The target is a DUF1365 domain-containing protein from Alphaproteobacteria.

Target sequence: MRDVNLTPAVIEGDAAALYVGEIMHARLKPVGHRFSYRVMSLLIDLDRLEVADRQSRLFGVNRAALYSFHEADHGDRDGSSLRLYAQRKAGEHGIDLTGGRVLMLCYPRLLGYAFNPLSVYFCYRANGEPALLIYEVRNTFGGLHAYVLPVKRGEISPAGIRQIQDKRFYVSPFIEMAMRYHFRVMPPKDCVKLRILATDSEGPLLSAAFMGYRRLLTSKELLRSFFSLPLVTLKVIAAIHWEALRLCLKGVRLAPKPDKTADGSLASGQRSDYTSNMMSAHRRR

Starting binder sequence: MSEERRELYYEMIYDNIEVVFEFMGLEEEAEAFLKGLEAAADSEEGSREFYEFLKHFLLREGKLSGMEEEAERYVESLEFLFQDMIATFRQ

Folding the sequences together gives this model.
Amino acid sequence: MRDVNLTPAVIEGDAAALYVGEIMHARLKPVGHRFSYRVMSLLIDLDRLEVADRQSRLFGVNRAALYSFHEADHGDRDGSSLRLYAQRKAGEHGIDLTGGRVLMLCYPRLLGYAFNPLSVYFCYRANGEPALLIYEVRNTFGGLHAYVLPVKRGEISPAGIRQIQDKRFYVSPFIEMAMRYHFRVMPPKDCVKLRILATDSEGPLLSAAFMGYRRLLTSKELLRSFFSLPLVTLKVIAAIHWEALRLCLKGVRLAPKPDKTADGSLASGQRSDYTSNMMSAHRRR
Amino acid sequence: MSEERRELYYEMIYDNIEVVFEFMGLEEEAEAFLKGLEAAADSEEGSREFYEFLKHFLLREGKLSGMEEEAERYVESLEFLFQDMIATFRQ
Repeated sequence: MRDVNLTPAVIEGDAAALYVGEIMHARLKPVGHRFSYRVMSLLIDLDRLEVADRQSRLFGVNRAALYSFHEADHGDRDGSSLRLYAQRKAGEHGIDLTGGRVLMLCYPRLLGYAFNPLSVYFCYRANGEPALLIYEVRNTFGGLHAYVLPVKRGEISPAGIRQIQDKRFYVSPFIEMAMRYHFRVMPPKDCVKLRILATDSEGPLLSAAFMGYRRLLTSKELLRSFFSLPLVTLKVIAAIHWEALRLCLKGVRLAPKPDKTADGSLASGQRSDYTSNMMSAHRRR
Repeated sequence: MSEERRELYYEMIYDNIEVVFEFMGLEEEAEAFLKGLEAAADSEEGSREFYEFLKHFLLREGKLSGMEEEAERYVESLEFLFQDMIATFRQ
């Protein structure tokens, strides 16, 4: 019998796993704009990064690869240990994660480019109980903001973990709102579900959902996912590379500095559904 | 995958119902409606019937509580999501 009933199955096996599925976004006020696409997320055990780094030649931790995970993309953005970052954030709330596991759900870098509007840390106590969730949100200027939410007993149900966060923030360059985020999270097992419903004082504004099914992190699965990317996603990545090249060529002739981000937009410019990382003061653009 | 997309819409509808009932002061009724959604969402006809029942209920409660404009807005949002979920049954 298992020693930890609440530990996701991936912890007992590989140090990292893929969750392949679909993300859906819908604007609810006014109703109208909706989109969906297939995605591949990474769940990685921050206590076993060295093991994760060896699971496939196409995957790297803190190094270049077709798909890669970089601690520098998260937390304090300085490459320091995310395990220690989570430990510190938990300690600020009186929670000790010693002996517990910290798993992170995020998009890996693809071809060196990061697009991570939301990443989630699943932090467990030594006894396997959920201790806190950290919702790492990238804003429109490229900065990261972390919502550190201890898990309370009343927030756990068969439908998952339900948490509420009130905030004023920019969802895009055009939206500054006093909003309530309703997080609904099924921790990762064979499936992971992450749902966000944003409301204001008048009701629902937008709804987003991700559901992914666990796959082994192998070179075969990484290639399958790479060649299954929607053409729109590939066009966005290609356009970002092309724009960067154009600015670089202008820079050589005119010495300009590009200020553009690869991270901040859909190919269509739709941004109502993401915490955008379009532009950042910390980016070289 | 139509089944994966249907599950996504189901989860979005679930969360929206829960919040809409909270805004309208109907927390006590929410559990029954969410169980009803779970039971109905396995079929196109069940989903349509449940939505029509939900719509009628919310509009009526809106009139009784002085929230008619809000209820109409909430029903519009839910209709938007339900139509998408129902469409997934057509494969």

All structures and binding outcomes described here are computed predictions, and none comes from an experiment.

The first design makes three mutations in helix 1 of the starting binder, which serves as the parent sequence: L to E at position 8, Y to F at position 14 and F to H at position 23. L8 lies against target E22, A209, F210 and M211, Y14 grazes target R162, and F23 rests on target T199, S201, E202 and G203. The design is predicted to bind far worse and is discarded. No reliable complex emerges, so the new contacts are unknown. A carboxylate placed on a largely nonpolar patch, beside target E22, is a plausible cause, although the other mutations may contribute.

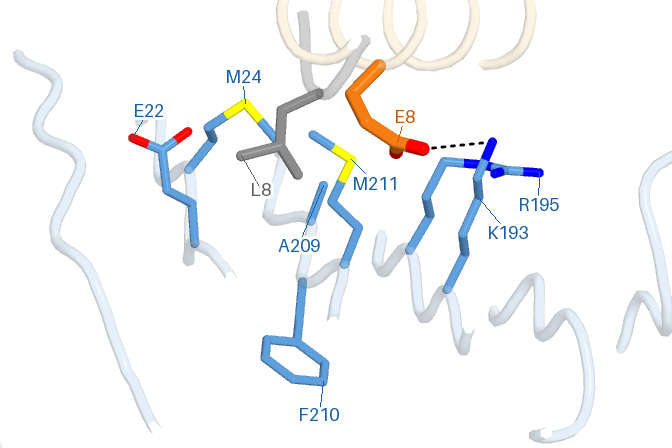
The L to E mutation at position 8, with the old side chain in gray, the new one in orange and target residues, including E22, A209, F210 and M211, in blue. Throughout, dashed lines are the polar contacts of just the one model drawn; the text goes by what most predictions agree on, which may be fewer bonds.

The second design changes Y to F at position 9, E to L at position 18 and E to N at position 76. In the parent sequence, Y9 contacts target M24, E18 forms salt bridges with target R162 and R184, and E76, in helix 4, touches target V31. Predicted binding is far worse, and the parent sequence is kept. The model cannot place this binder with confidence. Leucine cannot pair with the arginines as glutamate does, which may account for the loss, but that mutation is not tested alone.

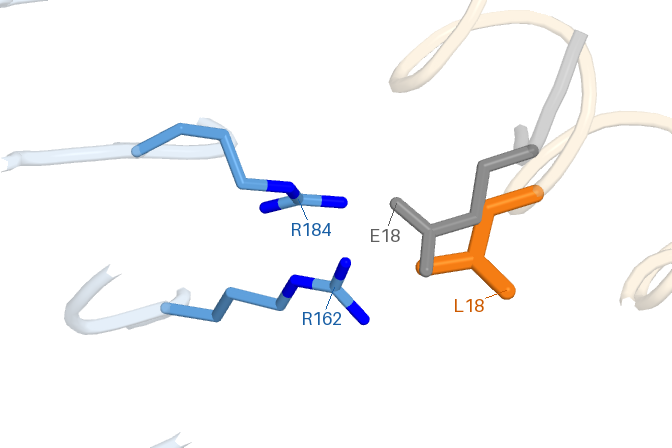
The E to L mutation at position 18, overlaid on the parent pose, with target R162 and R184.

The third design changes L to K at position 64, a site in helix 3 with no persistent target contact. It is predicted to bind better and becomes the parent sequence. The lysine also stays clear of the target, and binder V19 loses its contact with target H182, so the contacts do not explain the gain.

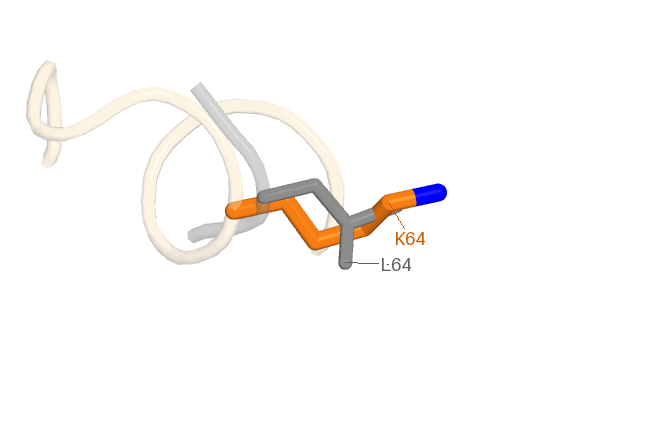
The L to K mutation at position 64, with no target residue near enough to be shown.

The fourth design combines N to V at position 16 with E to K at position 70. N16, in helix 1, sits against target L197, whereas E70, in helix 4, has no lasting contact. Predicted binding is better, and both mutations pass into the parent sequence. V16 keeps the L197 contact, K70 just reaches target E202, and binder V19 regains target H182. Valine probably suits a leucine neighbor better than a polar amide does, and lysine may be more welcome than glutamate near the acidic E202. Their separate shares are unknown.

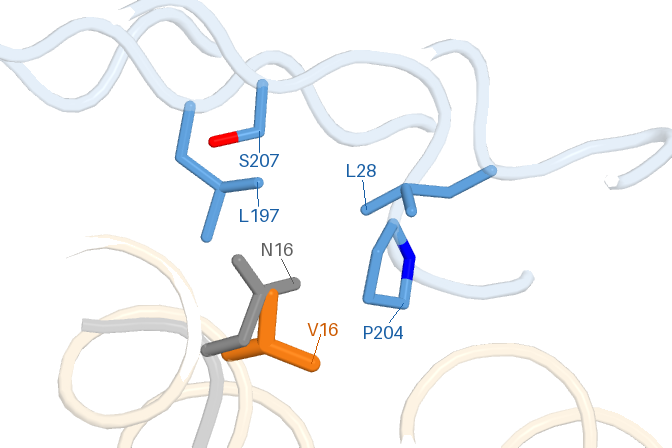
The N to V mutation at position 16, with target L28, L197, P204 and S207.

The fifth design changes M to Q at position 12, K to F at position 70 and L to P at position 81. M12 lies across target M24, S207 and A209, K70 is at the fringe of target E202, and L81 meets target L28. The combination is predicted to bind far worse and is dropped. It yields no dependable binding geometry. Glutamine brings a polar group into a mostly nonpolar contact, phenylalanine removes a charge, and proline may distort helix 4. Any of these could be responsible.

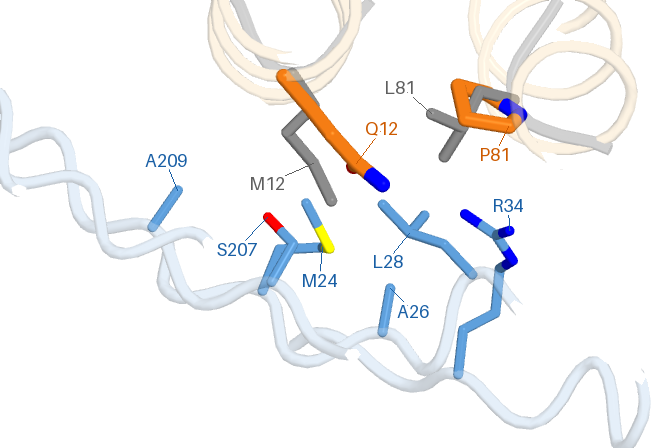
The M to Q mutation at position 12 and L to P at position 81, with target M24, A26, L28, R34, S207 and A209.

The sixth design changes E to V at position 4, where the glutamate pairs with target R38 and leans on target Y213. Predicted binding is about the same, and the parent sequence stands. Valine keeps the Y213 contact but gives up the salt bridge. Elsewhere, binder Y9 gains a hydrogen bond to target R34, binder M12 reaches target H25 and A208, and binder S77 loses its hydrogen bond to the backbone of target L28. The salt bridge appears dispensable, or else these shifts offset its loss.

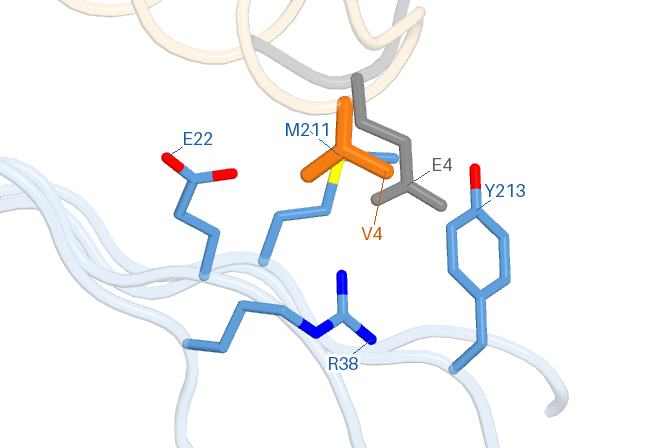
The E to V mutation at position 4, with target E22, R38, M211 and Y213.

The seventh design changes Y to M at position 9, whose ring now contacts target M24 and R34. This leaves predicted binding essentially unchanged, and the mutation is not kept. Methionine touches the same residues, suggesting that a flexible nonpolar chain can stand in for the ring. Binder M12 again extends to target H25 and A208, while binder V19 loses target H182 and binder S77 loses its backbone hydrogen bond.

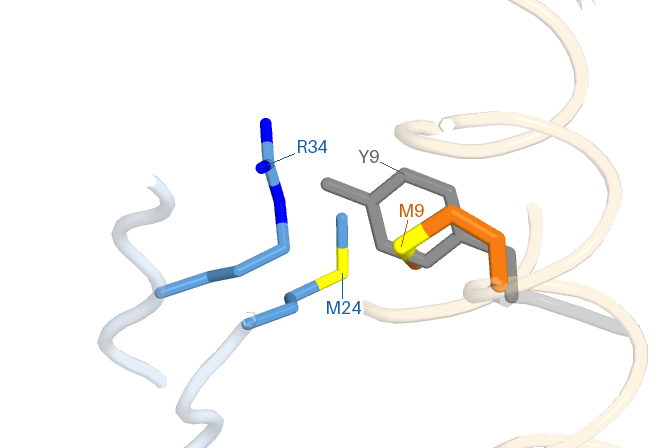
The Y to M mutation at position 9, with target M24 and R34.

The eighth design changes F to M at position 23, E to R at position 69 and D to N at position 84. F23 covers target T199 and the loop residues S201 to G203. In helix 4, E69 makes no regular target contact, and D84 forms a salt bridge with target R34. The design is predicted to bind better, and all three mutations enter the parent sequence. M23 touches only G203, R69 remains out of contact, and N84 holds R34 through a hydrogen bond. Binder R5 now packs against target E22, binder E4 moves near that like charge, and binder Y9 hydrogen bonds to R34. Binder Y74 and S77 lose their hydrogen bonds to the target backbone. Methionine may let the helices settle differently against the loop, but the contacts offer no clear explanation and no mutation can be credited individually.

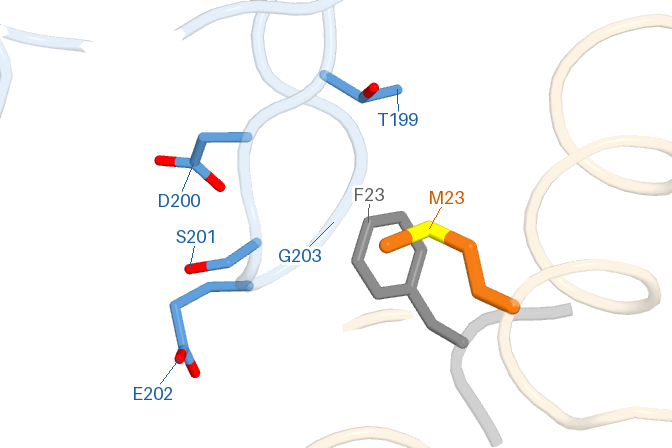
The F to M mutation at position 23, with target T199 through G203.

The ninth design changes M to N at position 1, at the binder's nonhelical tip, where methionine rests against target R38. The prediction shows no real difference in binding, so the parent sequence is retained. Asparagine only brushes target E22 and R38, which suggests that this terminal contact contributes little.

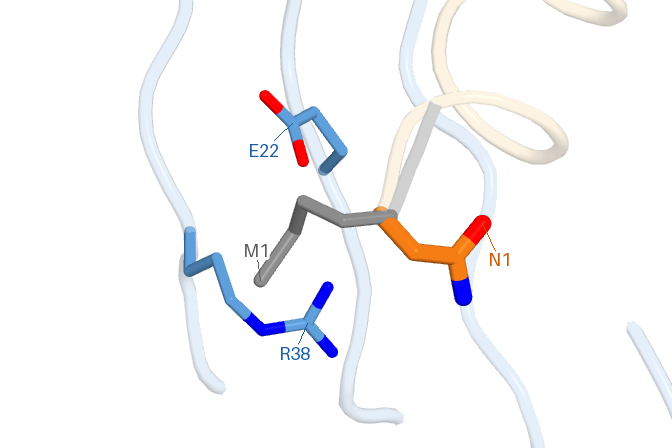
The M to N mutation at position 1, with target E22 and R38.

The tenth design changes K to R at position 70. In the current parent sequence, the lysine donates a hydrogen bond to the backbone of target S201. The design is predicted to bind about as well and is not adopted. Arginine makes the same bond, so either long, basic side chain seems adequate.

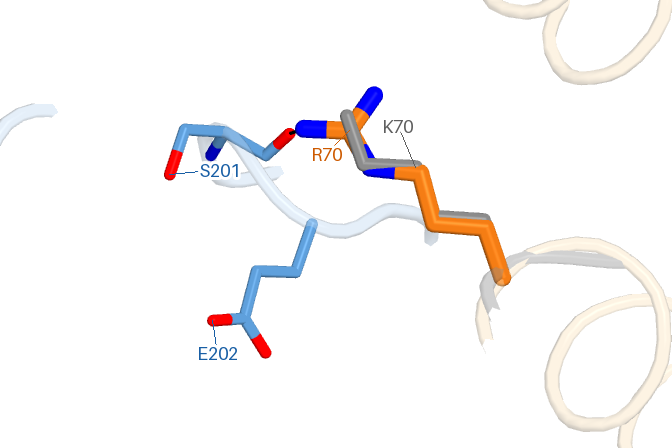
The K to R mutation at position 70, with target S201 and E202.

The eleventh design changes V to T at position 19, which sits against target H182 and L197. Predicted binding holds roughly level, and valine stays. The similarly shaped threonine preserves both contacts and adds a hydrogen bond to target R162. That bond may only repay the cost of partly burying a hydroxyl group.

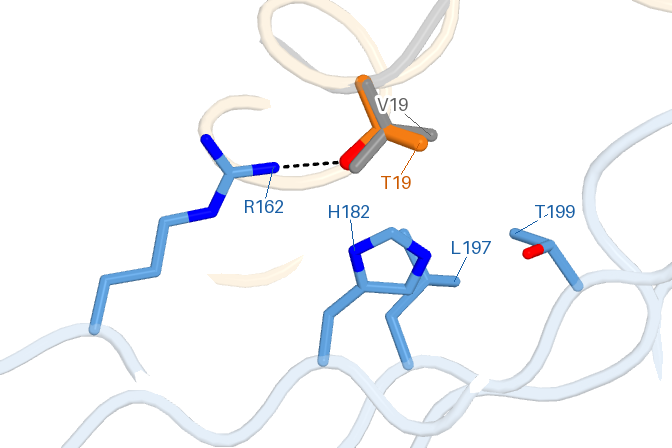
The V to T mutation at position 19, with target R162, H182, L197 and T199.

The twelfth design changes L to A at position 8, where leucine spans target E22, M24, A209, F210 and M211. This single mutation is predicted to make binding far worse and is rejected. Alanine reaches only M24. Farther away, binder E18 stops packing against target R162, binder E22 loses its salt bridge to that arginine, and binder K70 loses its bond to target S201. The leucine probably anchors helix 1 by filling a nonpolar patch that a methyl group cannot cover.

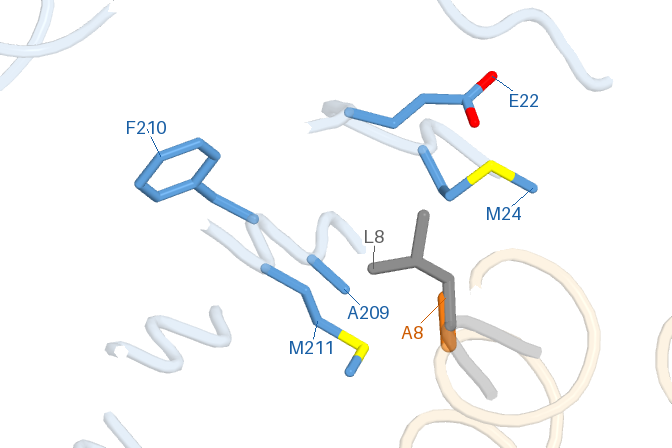
The L to A mutation at position 8, with target E22, M24, A209, F210 and M211.

The thirteenth design pairs L to N at position 8 with E to A at position 22. L8 occupies the patch around target A209 to M211, and binder E22 forms a salt bridge with target R162. Binding is predicted to be worse, and neither mutation is carried forward. N8 retains only target M24, and A22 has no stable partner. Contacts also lapse between binder M12 and target H25 and between binder Y14 and target A159, as does the packing of binder E18 on R162. Asparagine is near leucine in size but polar, so the result fits a need for nonpolar bulk at position 8, though the lost salt bridge may also matter. The contacts do not show why the drop is smaller than with alanine at position 8.

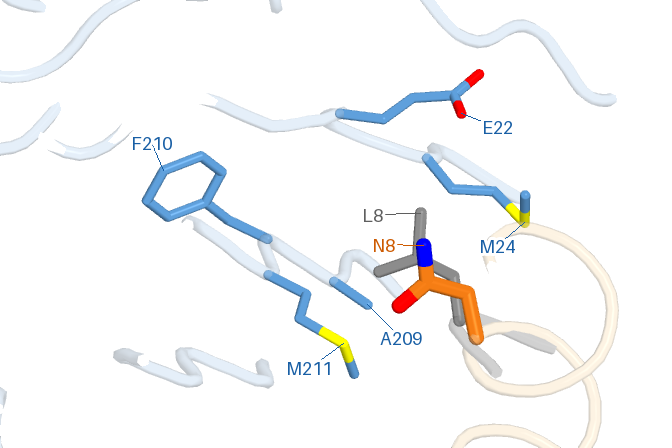
The L to N mutation at position 8, with target E22, M24, A209, F210 and M211.

The fourteenth design changes M to I at position 12, where methionine stretches over target M24 to A26 and S207 to A209. Little changes in predicted binding, and the parent sequence remains. Isoleucine keeps M24, S207 and A209, which suggests that nonpolar coverage of these residues is enough. Binder Y9 gains packing on target R34, while binder E4 and R5 lose theirs on target Y213 and E22, respectively.

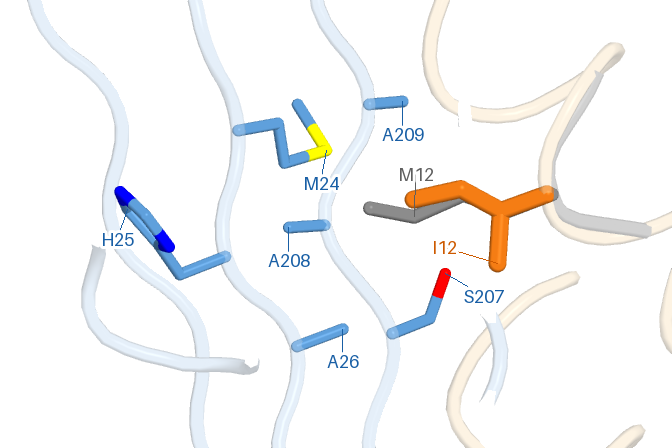
The M to I mutation at position 12, with target M24 to A26 and S207 to A209.

The fifteenth design changes V to Y at position 19 and F to R at position 80. V19 contacts target H182 and L197, and F80, in helix 4, lies along target L28, G32, H33 and R34. The design is predicted to bind far worse and is set aside. Y19 keeps the valine's partners and extends to target T199 and P204, while R80 trades the ring's packing for a hydrogen bond to the L28 backbone. Binder E4, M12 and E18 lose some packing, and Y9, S77 and N84 gain some. Tyrosine may be too bulky for a site that accepts valine and threonine, or arginine may be a poor replacement for a ring beside the basic R34. The two effects cannot be separated.

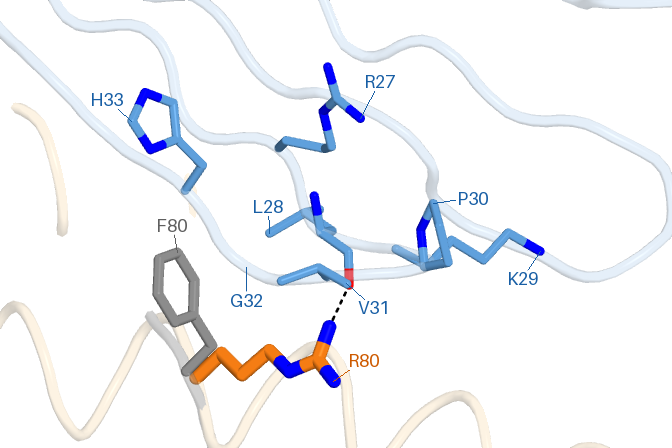
The F to R mutation at position 80, with target R27 through H33.

The best design overall is the eighth, which is predicted to bind far better than the starting binder and has a confidently modelled interface. It carries N to V at position 16, F to M at 23, L to K at 64, E to R at 69, E to K at 70 and D to N at 84.

Final binder sequence: MSEERRELYYEMIYDVIEVVFEMMGLEEEAEAFLKGLEAAADSEEGSREFYEFLKHFLLREGKKSGMERKAERYVESLEFLFQNMIATFRQ

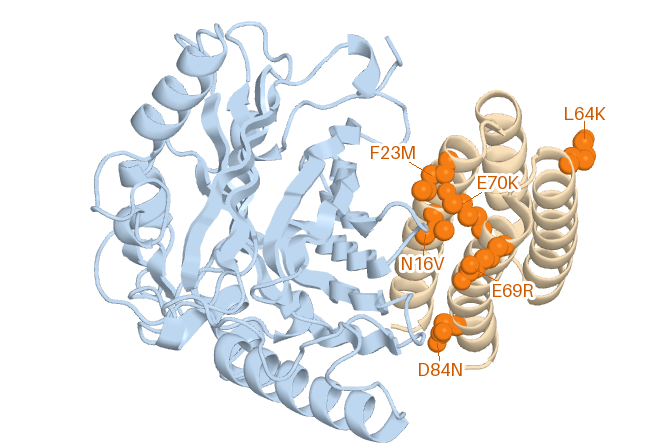
The final complex, with the target in pale blue, the binder in pale orange and side chains that differ from the start as orange spheres.

Against this target, the predictions favor a helix that lays nonpolar side chains across the target's strands. The clearest requirement is leucine-like bulk at binder position 8, over target M24 and A209 to M211. Position 12 accepts methionine or isoleucine, position 9 tyrosine or methionine, and position 19 valine or threonine, with valine at 16 beside target L197. In the final model, acidic binder residues E7, E11, D15, E18 and E22 meet the basic target residues K193, R195, R184 and R162, although none of these pairings is tested alone. Helix 4 supplies F80 and L81 against target L28, a hydrogen bond from N84 to target R34, and lysine or arginine at 70 near target S201. Positions 1 and 4 tolerate the changes tried. The predictions most clearly disfavor a small or polar residue at position 8. On the weaker evidence of combined mutations, they also argue against removing the acid at 18, glutamine at 12, a large ring at 19, arginine at 80 and proline within helix 4.